Mutations in a nanobody directed at a CdiI immunity protein domain

A phenylalanine next to the C-terminus marks the site addressed here on a CdiI immunity protein domain-containing protein, of which the sequence may represent one domain. The largely helical site also offers a second phenylalanine, two aspartates and several lysines. All structures are modelled, and every binding outcome is a prediction drawn from those models rather than a measurement.

Target sequence: MNQDYPELQQFLAGYFNQDWVHDYKNADDVIDFFISDVSADVLFEVQSELDRLIMTNKTEQELQDYLFADIGCYYYYLNEWKDARTWLKHVASTLKKQSFK

Starting nanobody: QVQLVESGGGLVQAGDSLRLSCAASGLTFSNALMGWFRQAPGREREFVASIDWDGSITYGTDSVKGRFAISRDNAKNTMYLQMNSLKPEDTAVYYCAANERISSSKSEVYWGQGTQVTVSS

Numbering is sequential along each chain and follows no antibody scheme. All mutations are in the binder, and each variant is compared with the parent sequence, the best design up to that point.

The first variant changes leucine 33 to threonine and glycine 35 to asparagine in CDR1. Leu33 packs against target Lys96 and Phe100, while Gly35 only grazes Phe100. Introducing the pair sharply lowers predicted affinity. No reliable pose emerges, perhaps because polar groups suit the surroundings of the aromatic ring poorly.

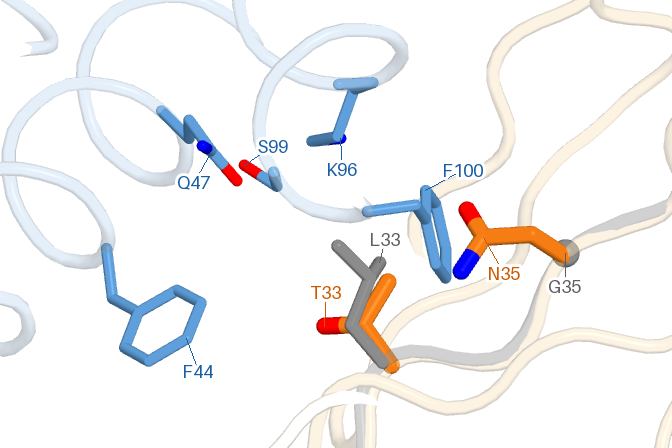
Leucine 33 to threonine and glycine 35 to asparagine, overlaid on the parent pose near target Lys96 and Phe100, with old side chains gray, new ones orange and target residues blue. In every panel, a dashed line is a polar contact in that particular model; only those that persist from model to model count as bonds in the text.

Serine 50 to threonine in CDR2 is paired with serine 105 to lysine in CDR3. Ser50 lightly touches target Lys96 and Phe100, and Ser105 brushes target Ala40 and Asp41. The combination is a predicted gain for binding and becomes the parent sequence. Thr50 packs against Phe100, plausibly through its added methyl group, and Lys105 reaches target Ser39. Either could account for the gain.

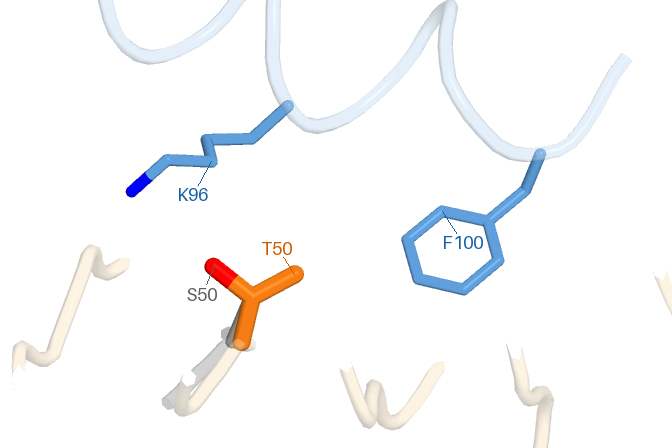
Serine 50 to threonine, with target Lys96 and Phe100.

Threonine 50 to glutamine and threonine 58 to glutamine alter CDR2 residues that respectively rest on target Phe100 and hydrogen-bond to target Lys96. The variant is worth a look because it impairs predicted binding. The glutamines find target Ser93, and Gln50 also Lys97, but the pose shifts. Despite new contacts to Lys96, binder Trp53 leaves target Phe44 and CDR3 loses its bonds to target Asp41, which probably explains the cost.

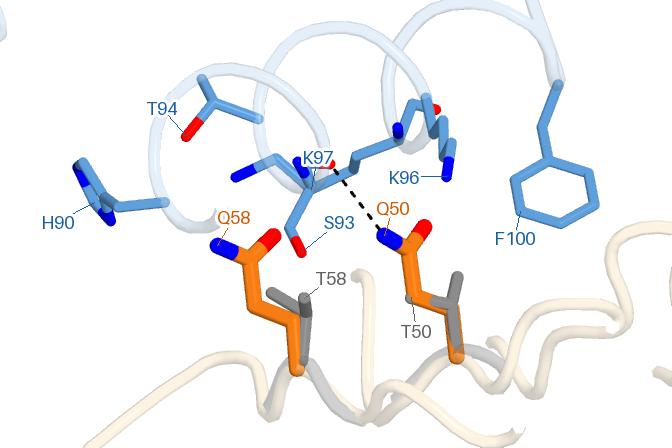
Threonines 50 and 58 to glutamine, with the parent overlaid on the new pose near target Ser93, Lys96, Lys97 and Phe100.

The next variant combines serine 56 to asparagine, alanine 97 to phenylalanine and lysine 105 to threonine. The original residues hydrogen-bond to target Asp51, pack on target Phe100 and contact target Ser39, respectively. With these mutations, predicted binding weakens greatly. The model gives no dependable pose. A ring replacing the small Ala97 may crowd Phe100, although that change is not isolated.

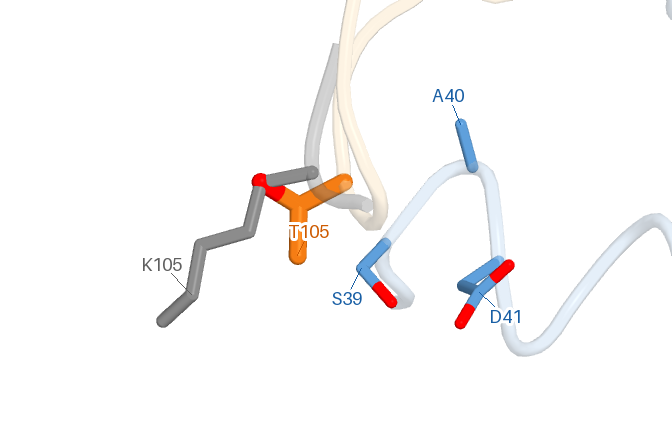
Lysine 105 to threonine, overlaid on the parent pose beside target Ser39, Ala40 and Asp41.

Asparagine 31 to serine and aspartate 54 to glutamate replace residues without steady target contacts, while arginine 101 to lysine replaces the salt-bridge partner of target Asp41. Introducing all three raises predicted affinity, and they are carried forward. Lys101 keeps the bridge and packs along target Ala40, Asp41 and Phe44. Glu54, probably thanks to its extra length, hydrogen-bonds to target Ser48, and binder Lys105 gains a backbone bond to Ala40. Ser31 still has no steady contact.

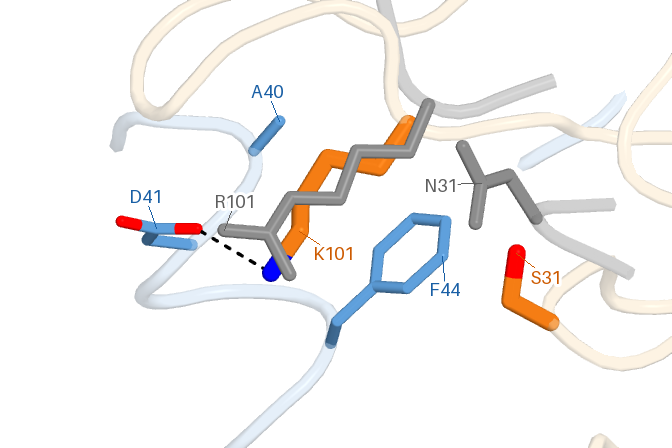
Arginine 101 to lysine and asparagine 31 to serine, with target Ala40, Asp41 and Phe44.

Alanine 97 to valine and valine 109 to threonine affect two CDR3 residues lying against target Phe100. The pair is a predicted loss for binding. Both still touch the ring, and Thr109 hydrogen-bonds to the backbone of target Ser99. However, binder Glu54 releases target Ser48, and binder Thr58 cedes target Lys96 to its CDR2 neighbours. Altered packing around Phe100 may disturb these more distant contacts.

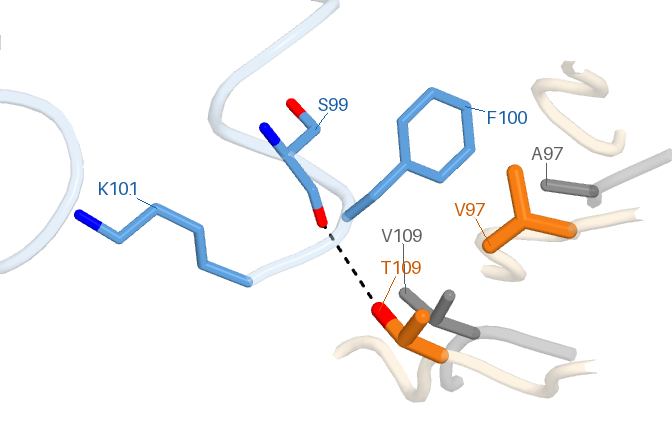
Alanine 97 to valine and valine 109 to threonine, with target Ser99, Phe100 and Lys101.

Leucine 33 to glutamate, at the contact with target Lys96 and Phe100, accompanies tyrosine 59 to aspartate, where CDR2 skims target Ser93. This variant is notable because it severely impairs predicted binding. Glu33 forms a salt bridge with Lys96, but the bond from binder Glu54 to target Ser48 disappears. Burying a charge beside Phe100 may cost more than the bridge returns, and removing the Tyr59 ring could also hurt.

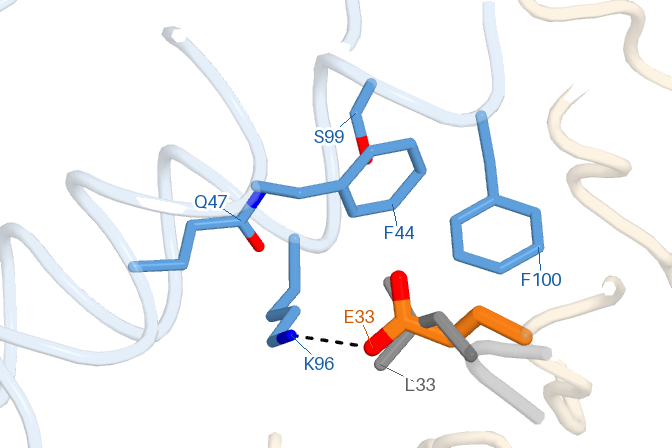
Leucine 33 to glutamate, with target Phe44, Lys96 and Phe100.

Serine 56 to asparagine is now paired with serine 104 to tryptophan. Ser56 hydrogen-bonds to target Asp51, and Ser104 pairs backbone to backbone with target Asp41. With both mutations, predicted binding holds steady, and the parent sequence stays. Asn56 touches Asp51 without the hydrogen bond, while Trp104 packs on target Ser39 and makes backbone bonds to Ala40 and Asp41. The changes may be individually mild or may offset each other.

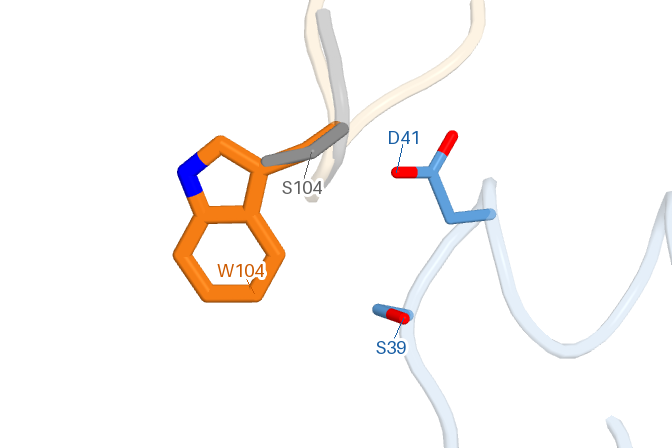
Serine 104 to tryptophan, with target Ser39 and Asp41.

Tyrosine 59 to phenylalanine and lysine 106 to valine involve residues that only graze target Ser93 and Ala40, respectively. Introducing them raises predicted affinity, and this variant becomes the parent sequence. Both contacts remain marginal and do not explain the improvement.

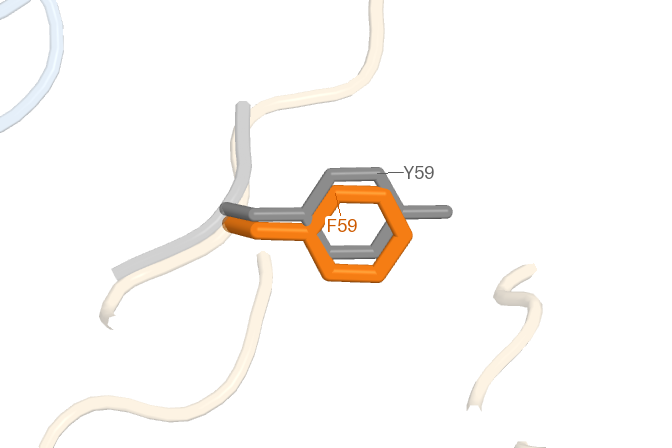
Tyrosine 59 to phenylalanine, with no target residue close enough to be drawn.

Aspartate 52 to arginine replaces a negative charge near target Asp51, and serine 104 to glycine alters the residue whose backbone bonds to target Ala40 and Asp41. Together they are a large predicted loss for binding. Arg52 hydrogen-bonds to target Gln47 and the Phe44 backbone, but position 104 loses its backbone bonds, and binder Leu33, Thr50 and Glu54 each lose a contact. Glycine may loosen CDR3, while arginine may crowd its neighbours.

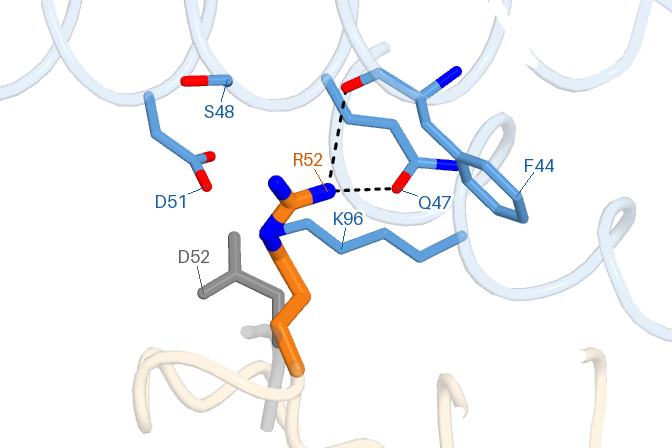
Aspartate 52 to arginine, with target Phe44, Gln47, Ser48 and Asp51.

Aspartate 52 to asparagine and serine 56 to asparagine, both facing target Asp51, are joined by alanine 98 to isoleucine at the fringe of target Phe100. The variant merits attention because it impairs predicted binding. The like-charge pairing is gone, but so is the hydrogen bond from position 56, and Ile98 adds no real packing. Any relief of repulsion appears too small to offset the other changes.

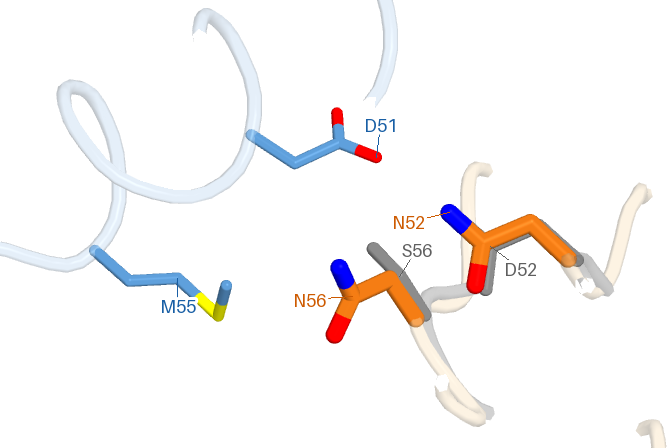
Aspartate 52 and serine 56 to asparagine, with target Asp51 and Met55.

Alanine 98 to asparagine and valine 109 to threonine change a marginal and a close contact with target Phe100, respectively. With this pair, predicted binding weakens. Asn98 stays peripheral, and Thr109 again bonds to the target Ser99 backbone. Both Thr109 variants fare worse than their parents, suggesting that this bond does not repay the loss of a nonpolar group beside the ring.

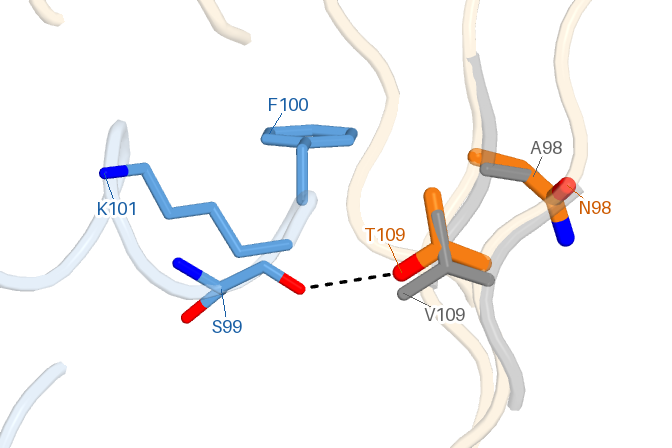
Alanine 98 to asparagine and valine 109 to threonine, with target Ser99, Phe100 and Lys101.

Threonine 58 to phenylalanine, alanine 98 to leucine and serine 104 to arginine come together. Thr58 packs on target Ser93 and hydrogen-bonds to Lys96, Ala98 grazes target Phe100, and Ser104 binds the target backbone at Ala40 and Asp41. Introducing the three greatly lowers predicted affinity. Phe58 extends to target Lys89 and Ala92, and Arg104 forms a salt bridge with Asp41, yet hydrogen bonds to target Ser48, Asp51, Lys96 and Ala40 vanish. The added bulk probably displaces this polar network.

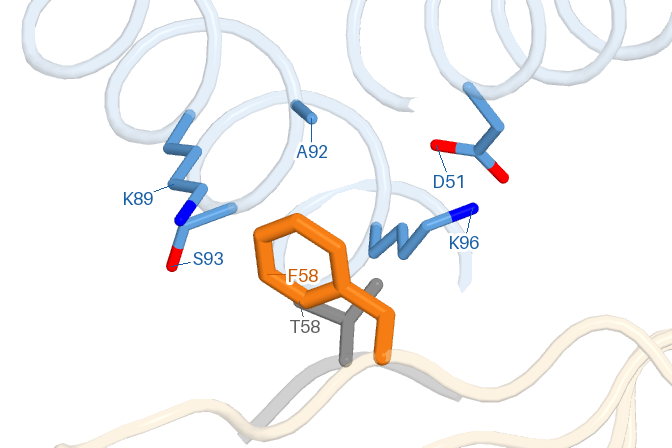
Threonine 58 to phenylalanine, with target Lys89, Ala92, Ser93 and Lys96.

Serine 31 to alanine, at a faint contact with target Phe44, is combined with threonine 50 to asparagine, which sits against target Phe100. The pair is a major predicted loss for binding. No credible pose results. Together with the glutamine variant, this suggests that an amide at position 50 fits poorly beside the ring.

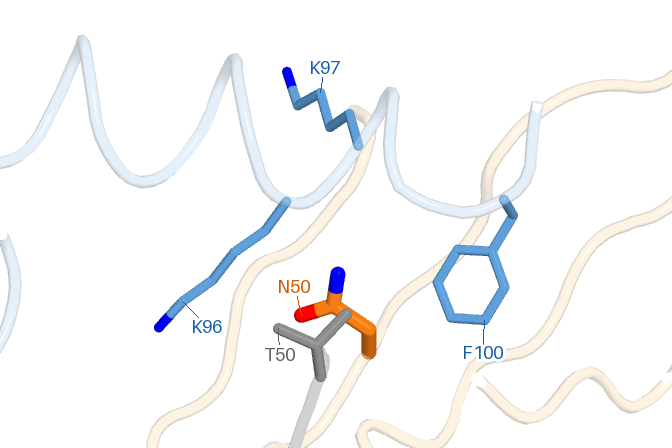
Threonine 50 to asparagine, with target Lys96, Lys97 and Phe100.

Leucine 33 to isoleucine alters the packing on target Lys96 and Phe100, and serine 107 to alanine changes a CDR3 residue brushing target Ala40 and Phe44. The variant is of interest because it leaves predicted binding about the same, and it is not adopted. Ile33 keeps both contacts, and both new residues pack on Phe44, although binder Thr58 loses its bond to Lys96. Retaining a hydrophobe at position 33 likely explains the contrast with the threonine and glutamate variants.

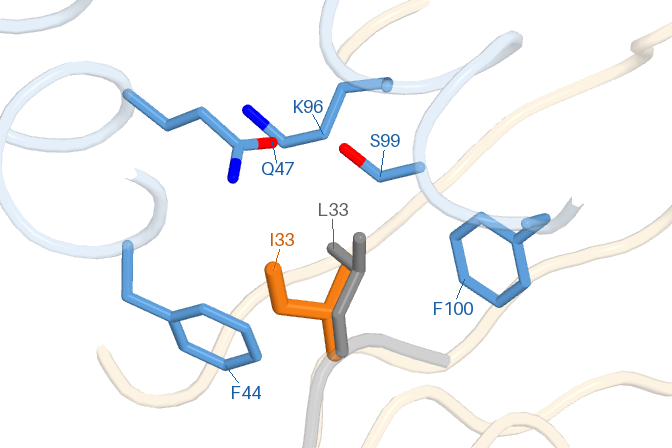
Leucine 33 to isoleucine, with target Phe44, Lys96 and Phe100.

Asparagine 99 to aspartate accompanies serine 104 to methionine, at the backbone contact with target Ala40 and Asp41. Asn99 packs against target Phe44 and Phe100 and hydrogen-bonds to the target Ser99 backbone. With these mutations, predicted binding weakens drastically. No pose is trustworthy. Since even tryptophan can be accommodated at 104, the likelier cause is a charge between two rings, on a side chain that can no longer donate a hydrogen bond.

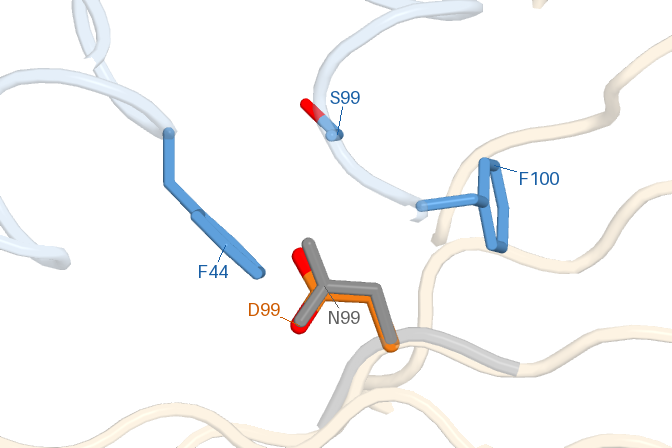
Asparagine 99 to aspartate, overlaid on the parent pose near target Phe44, Ser99 and Phe100.

The best design overall carries Ser31, Thr50, Glu54, Phe59, Lys101, Lys105 and Val106. Its modelled interface is confident, and it is predicted to bind far better than the starting nanobody.

Final nanobody: QVQLVESGGGLVQAGDSLRLSCAASGLTFSSALMGWFRQAPGREREFVATIDWEGSITFGTDSVKGRFAISRDNAKNTMYLQMNSLKPEDTAVYYCAANEKISSKVSEVYWGQGTQVTVSS

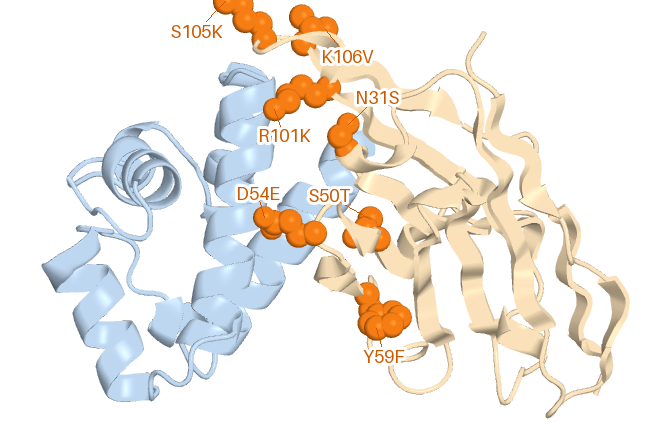
The final complex, with the target pale blue, the binder pale orange and side chains that differ from the start shown as orange spheres.

The predictions favor a snug, mostly nonpolar pocket around target Phe100, formed by binder leucine or isoleucine at 33, threonine at 50, alanine at 97 and valine at 109, with framework Phe37 and Trp111. Binder Trp53 covers target Phe44, and a neutral Asn99 spans both rings. Around this core, the favored binder has Lys101 paired with target Asp41, backbone bonds from positions 104 and 105 to the same stretch, and hydrogen bonds from Glu54, Ser56 and Thr58 to target Ser48, Asp51 and Lys96, respectively.

Although the mutations are never tested singly, the predictions argue against new charges or amides beside Phe100, larger residues at binder positions 58, 97 and 98, and glycine at 104. Variants that replace binder Asp52 fare worse despite its nearness to target Asp51, and a new salt bridge brings no predicted benefit where established contacts are lost along the way.